User: The target is a bacterial KTSC domain-containing protein: MKRLPVRSSNLSSIGYDEGVLEIEFKTRKIYQYHNVPNIVYEQLMSAQSHGKYFASNIKKSYSYSKLR

The starting antibody Fv, numbered sequentially along each chain, is: VH: QVQLQESGAELVRPGASVKLSCKASGYTSTSDYMNWVKQRPGQGLEWIGNIQLYSGKTNYNQKFKDKATLTVDKSSNTAYIQLSSPTSEDSAVYYCTRDMKYGSYWGQGTTLTVSA VL: DIQLTQSPALMSASPGEKVTMTCSASSSVDHVYWYQQKPRSSPKPWIYLTSKLISGVPARFSGSGSGTSYSLTISSMEAEDAATYYCQQYKNPIYTFGGGTKLELK

Modelled complex:
Amino acid sequence: MKRLPVRSSNLSSIGYDEGVLEIEFKTRKIYQYHNVPNIVYEQLMSAQSHGKYFASNIKKSYSYSKLR
Amino acid sequence: QVQLQESGAELVRPGASVKLSCKASGYTSTSDYMNWVKQRPGQGLEWIGNIQLYSGKTNYNQKFKDKATLTVDKSSNTAYIQLSSPTSEDSAVYYCTRDMKYGSYWGQGTTLTVSA
Amino acid sequence: DIQLTQSPALMSASPGEKVTMTCSASSSVDHVYWYQQKPRSSPKPWIYLTSKLISGVPARFSGSGSGTSYSLTISSMEAEDAATYYCQQYKNPIYTFGGGTKLELK
Repeated sequence: MKRLPVRSSNLSSIGYDEGVLEIEFKTRKIYQYHNVPNIVYEQLMSAQSHGKYFASNIKKSYSYSKLR
Repeated sequence: QVQLQESGAELVRPGASVKLSCKASGYTSTSDYMNWVKQRPGQGLEWIGNIQLYSGKTNYNQKFKDKATLTVDKSSNTAYIQLSSPTSEDSAVYYCTRDMKYGSYWGQGTTLTVSA
Repeated sequence: DIQLTQSPALMSASPGEKVTMTCSASSSVDHVYWYQQKPRSSPKPWIYLTSKLISGVPARFSGSGSGTSYSLTISSMEAEDAATYYCQQYKNPIYTFGGGTKLELK
């Protein structure tokens, strides 16, 4: 999945495809969050703080798999 | 193109259960949620709840939790709203909506009239 | 539970006037979305992500705001702009609509 680099203290890059939100962290770990609505992705990418939005709206709200 | 086709207008007596449908056609994603919105004559918009088409997972506005039941038939990409024990307060237009990348899609609305 | 309060509930404007209406949230939200509705029609998406115009929306419309305070502005009123405008927010998993601002042509 293609990811876009983001400016964040915790997140390195973010990608989205067909309900799968893929996040690379500054630690180099990569997670896929499942069944994420497009509105959440759009709000995340438009947020003033990507890390804050992720922590508040995504981290505990969706199931995920760890890719690395 | 994504289209939302809602069922036709309904006239029911108080207490008669009613079930409205919304079929998504064209491109659809199984991760998408279908929202239901109520608008009484001359009134504003109220979000009722939503349902994820693939899983059937629901979220409700607490105001509607005991009034509305949302279901889905994922094989036909059709969402349903069932209203229990309708009263005149349930007379309204019911919209289904889906959020998309550059806005939202809205069905044409289904008018429900509850009269004696 | 986030509540949205739109002000004013009803307003009038003459052609050419600047129009500003507000949407206030009971607690901080990330974005607000705006809808235009004319009689006997479904609501139309108008502004998304606070400030981005839906395709086909005239450039005289703009949206702004952050936190708990958001607004929709029409730089120069036109007759076709008479409608009811709703704001909406999404804070996973809950959607909330404002009560609407009815804009009439004076």

Reply: All structures and binding outcomes here are computed predictions, not measurements.

User: What happens with VL Y33I, Y90N and N92E?

Reply: This variant is a far poorer predicted binder. In the starting template, VL Y33 and Y90 both lie against target I39 and hydrogen-bond to target Q43, while VL N92 bonds to target Y62. No reliable pose emerges for the variant, so lost aromatic packing is only a plausible cause.

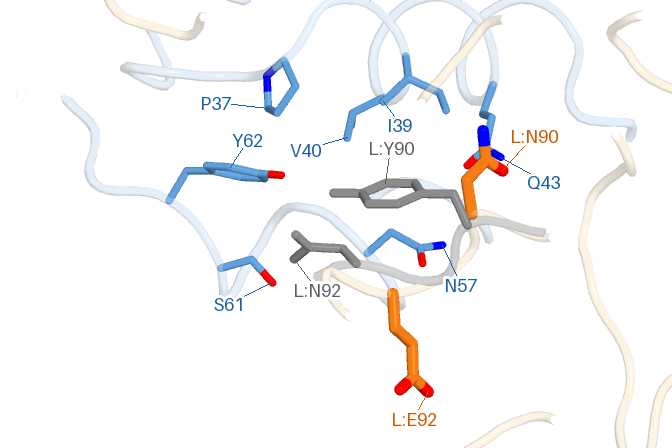
VL Y90N and N92E overlaid on the template pose, with old side chains gray, new ones orange and target residues, including I39, V40, Q43 and Y62, blue. Throughout, dashed lines are the polar contacts of just the one model drawn; the description keeps to bonds found in a majority of the models.

User: What about VH S29L with VL L49R?

Reply: The pair is predicted to impair binding. VH L29 makes fuller contact with target E18, and VL R49 forms a salt bridge with target E42 but gives up leucine's contacts with target Q43 and S46. VL Y33 also leaves target I39. The new charge pair may not repay that lost packing.

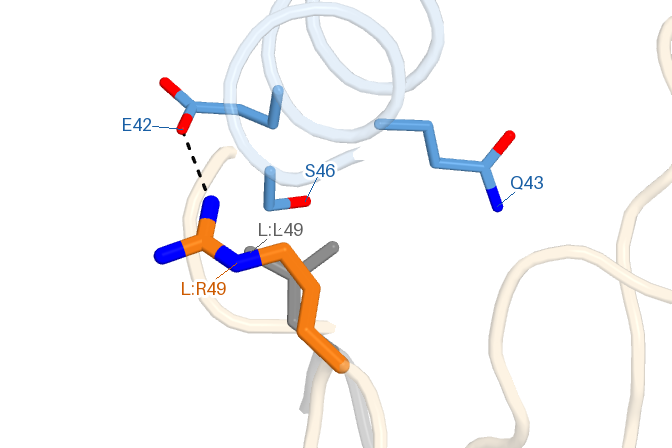
VL L49R beside target E42, Q43 and S46.

User: And VH S31K with VL Y33F?

Reply: These mutations are predicted to destabilize the complex. VH residue 31 shifts from target N35 to G19. VL F33 still meets target I39 but lacks the hydroxyl to bond with target Q43. Either change could be responsible.

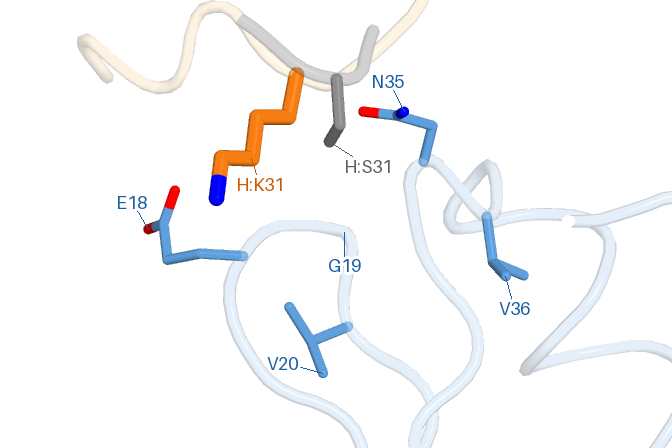
VH S31K near target E18, G19 and N35.

User: How do VH D99L and VL N92L fare?

Reply: Together they are predicted to be damaging. VH residue 99 touches target I39 either way. VL L92 trades the hydrogen bond to target Y62 for nonpolar contact with target P37, V40 and Y62, while VL Y90 loses target V40. Hydrogen bonds appear elsewhere, so the contacts offer no clear explanation.

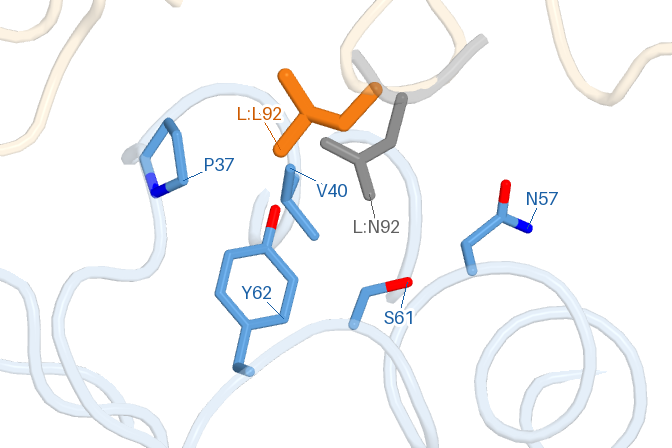
VL N92L among target P37, V40 and Y62.

User: What does VH K101Q do?

Reply: It is predicted to be tolerated. The lysine rests against target E42, whereas glutamine only grazes target N38 and E42. A positive charge seems dispensable here.

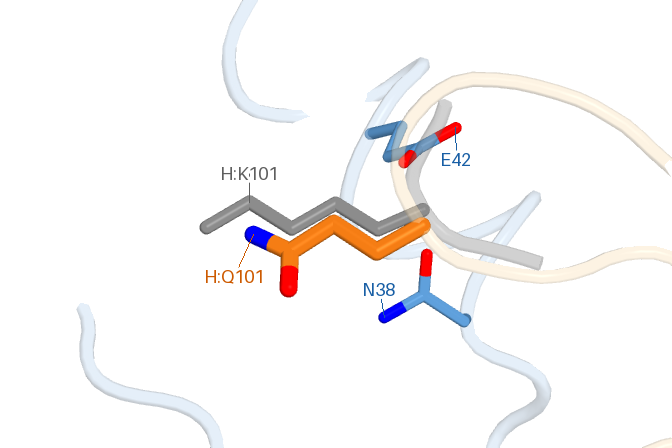
VH K101Q with target N38 and E42.

User: And VL N92L alone?

Reply: Predicted binding is about unchanged. Leucine loses the bond to target Y62 but takes over target V40 from VL Y90, and hydrogen bonds form elsewhere, perhaps compensating. This points to VH D99L as the liability in the earlier pair.

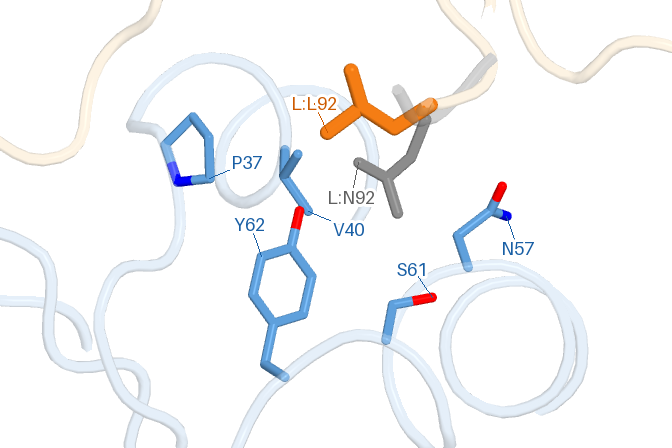
VL N92L near target V40, N57 and Y62.

User: What comes of VH S31G with VL L49W?

Reply: They are predicted to impair binding severely. In the template, VH S31 touches target N35, and VL L49 fits against target E42, Q43 and S46. Glycine removes a side chain and tryptophan may crowd the target helix, but there is no dependable pose to confirm either effect.

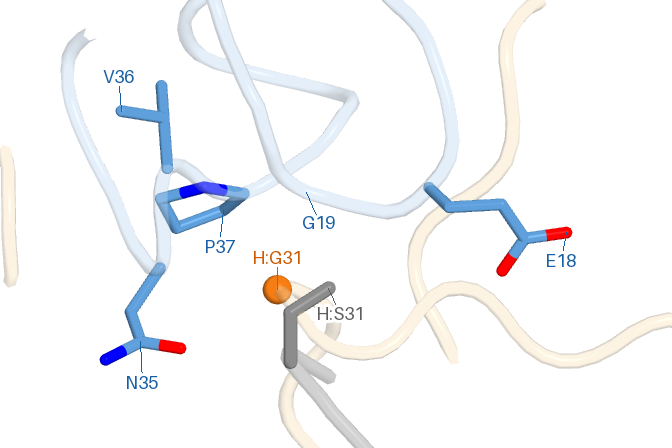
VH S31G near target G19, N35 and P37.

User: How about VH Y27F and Y102F with VL N92Y?

Reply: This is a comparable predicted binder. VH F27 loses the hydrogen bond to target E18, and VH F102 loses a faint contact with target E42. VL Y92 lies on target P37 and V40 instead of bonding to target Y62. Gains elsewhere, including VH Y54 against target N35, may balance the losses.

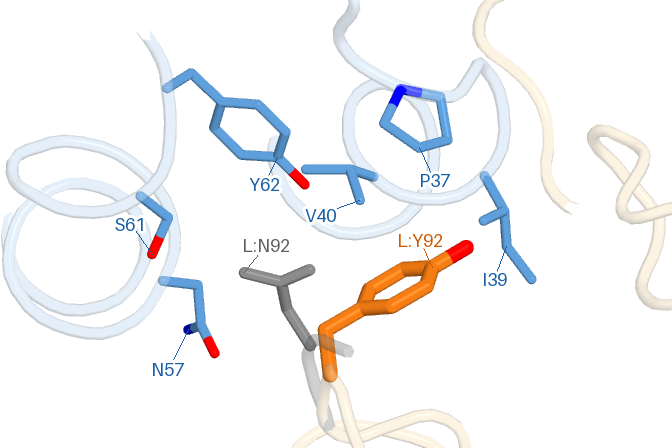
VL N92Y beside target P37, V40 and Y62.

User: And VH S29H with S31M?

Reply: The pair is predicted to be tolerated. VH H29 leans further onto target E18, and VH M31 adds target E18 and G19 to the contact with target N35. Extra contact with these loops apparently earns little.

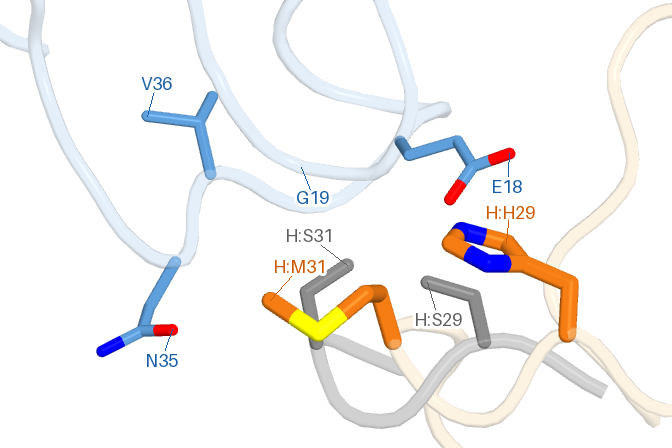
VH S29H and S31M with target E18, G19 and N35.

User: What about VH K101T with VL K91W?

Reply: The result is a poorer predicted binder. In the template, VH K101 meets target E42 and VL K91 brushes target N57. The variant cannot be placed with confidence, leaving it unclear whether the branched threonine, the bulky tryptophan or both are at fault.

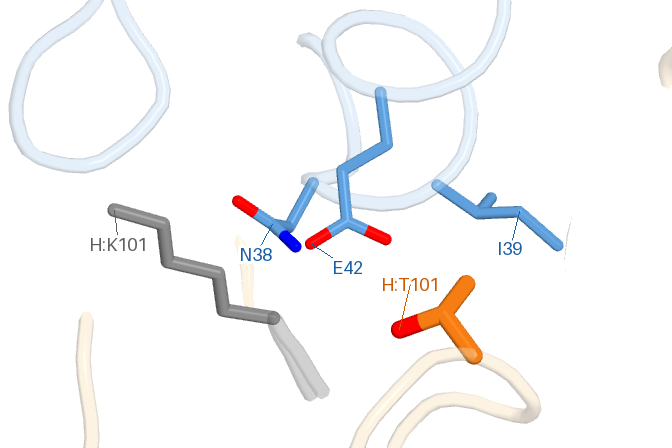
VH K101T overlaid on the template pose near target N38, I39 and E42.

User: What follows from VH S29Y and Y102L with VL Y95D?

Reply: They are predicted to destabilize the complex greatly. The original residues only skim target E18, E42 and I39, respectively, and the variant has no trustworthy pose. Placing aspartate near the nonpolar target I39 could be costly, though no mutation is isolated.

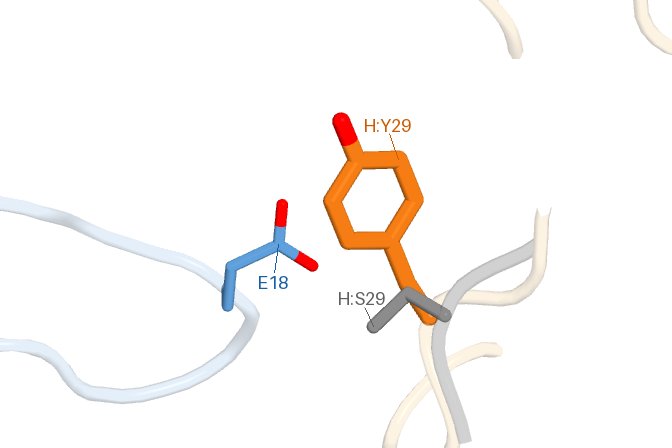
VH S29Y overlaid on the template pose beside target E18.

User: What does VL D30S do?

Reply: It is predicted to improve binding, and this variant becomes the template. Serine keeps aspartate's contact with target Y53, while VL H31 gains target S46 and VH D32 bonds to the backbone of target N38. The smaller, neutral residue may let the loop settle differently, although these same gains also occur in a poorer variant.

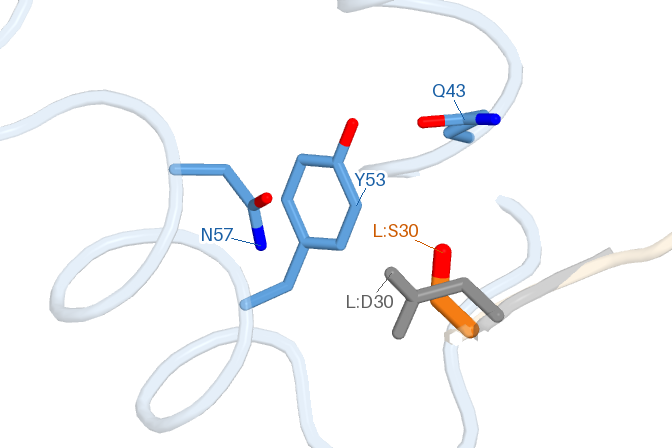
VL D30S with target Q43, Y53 and N57.

User: And VH T30N and Y33V with VL N92L?

Reply: This combination is predicted to be damaging. VH residue 30 moves its glancing contact from target E18 to N35, and VH V33 still touches target P37. VL L92 merely grazes target Y62, and the bond from VH D32 to target N38 disappears. Valine may cover proline less well than an aromatic ring does.

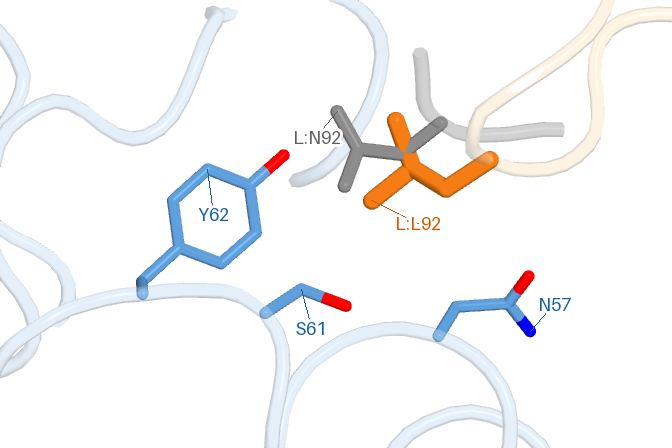
VL N92L near target N57, S61 and Y62.

User: How do VL S30D and H31F fare?

Reply: They give a better predicted binder, which becomes the template. VL F31 extends histidine's contacts with target Q43 and S46 to target A47. VL D30 and K91 bond to target N57, while VL Y90 loses its backbone hydrogen bond with target Q43. With aspartate restored, only VL H31F differs from the start, so it accounts for the gain over that design, probably because a nonpolar ring suits this patch.

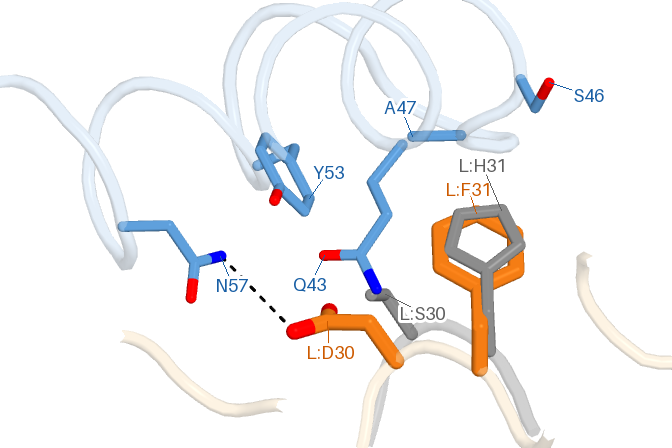
VL S30D and H31F with target Q43, S46, A47, Y53 and N57.

User: What about VH K57N and Y102K with VL N92L?

Reply: These are predicted to impair binding. Neither VH position holds a steady target contact before or after, and VL L92 rests on target Y62 without the hydrogen bond. VH S31, VH D99 and VL Y90 lose target N35, I39 and V40, respectively, suggesting an indirect shift in fit.

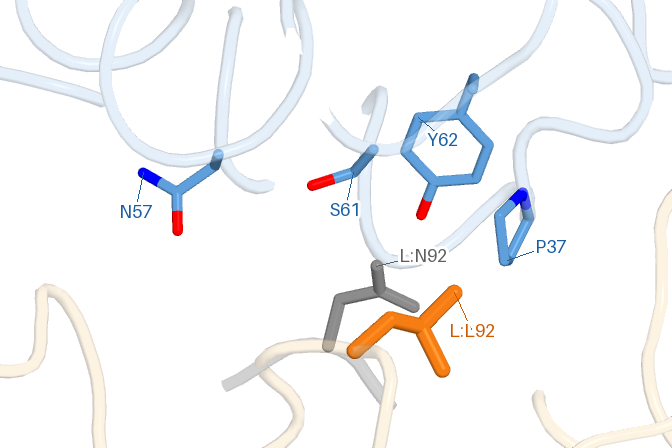
VL N92L beside target P37, N57 and Y62.

User: And VH Y54S with VL N92L and P93G?

Reply: The trio is predicted to be advantageous and is carried into the template. VH S54 hydrogen-bonds to target N35, where tyrosine had no stable contact. VL L92 moves from target Y62 to N57, and VH D99 loses target I39. VL G93, like the proline, makes no lasting contact but may loosen the loop. The credit cannot be divided among them.

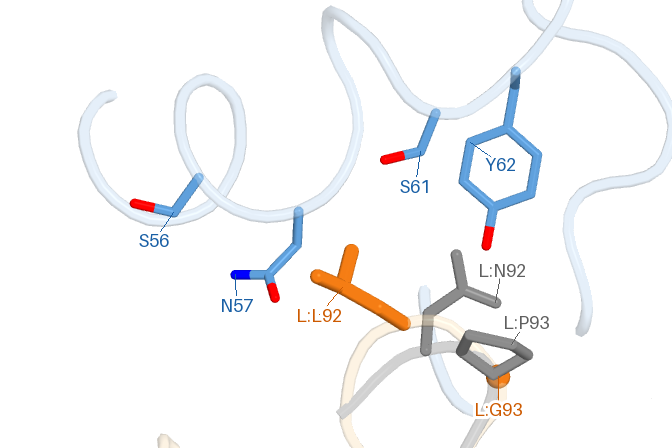
VL N92L and P93G near target S56, N57, S61 and Y62.

User: What does VH S55N do?

Reply: It is predicted to be neutral, so the template stays. Both side chains only brush target N35, and VH D99 regains target I39 without evident benefit.

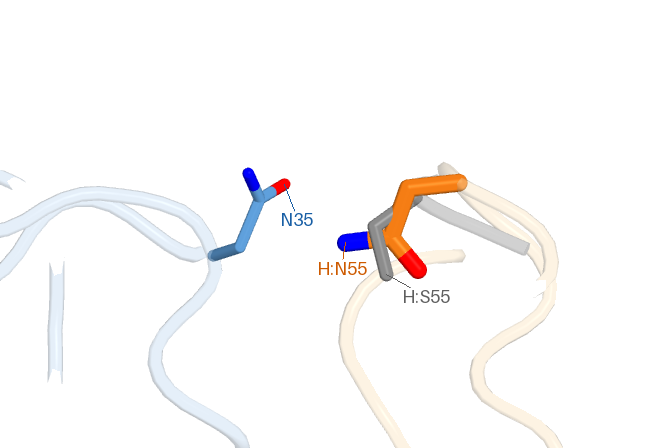
VH S55N beside target N35.

User: Which design is best overall?

Reply: The one carrying VH Y54S and VL H31F, N92L and P93G is a far better predicted binder than the start, with a confidently modelled interface: VH: QVQLQESGAELVRPGASVKLSCKASGYTSTSDYMNWVKQRPGQGLEWIGNIQLSSGKTNYNQKFKDKATLTVDKSSNTAYIQLSSPTSEDSAVYYCTRDMKYGSYWGQGTTLTVSA VL: DIQLTQSPALMSASPGEKVTMTCSASSSVDFVYWYQQKPRSSPKPWIYLTSKLISGVPARFSGSGSGTSYSLTISSMEAEDAATYYCQQYKLGIYTFGGGTKLELK

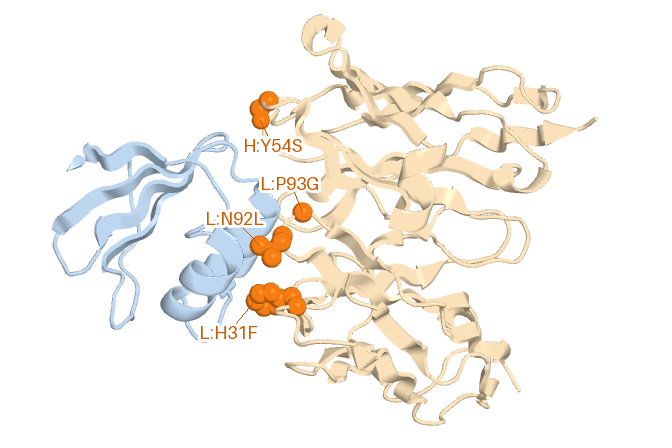
The final complex, with the target pale blue, the binder pale orange and side chains that differ from the start as orange spheres.

User: What does this target want from a binder?

Reply: The predictions favor aromatic and nonpolar side chains along the target's I39 to A47 stretch. VL Y33 and Y90 cover target I39, the former also bonding to target Q43, while VL L49 and F31 cover target Q43 and S46. Nearby, VH Y33 lies on target P37.

Around that core they favor polar partners: VH S31 for target Y16, VH D32 for the target N38 backbone, VH Q52 and S54 for target N35, and VL D30 and K91 for target N57. VL position 92 accepts asparagine or leucine, and VH position 101 lysine or glutamine.

They disfavor replacing the core tyrosines, putting arginine or tryptophan at VL position 49, and introducing VH D99L or VL Y95D, though each warning rests on variants with several mutations.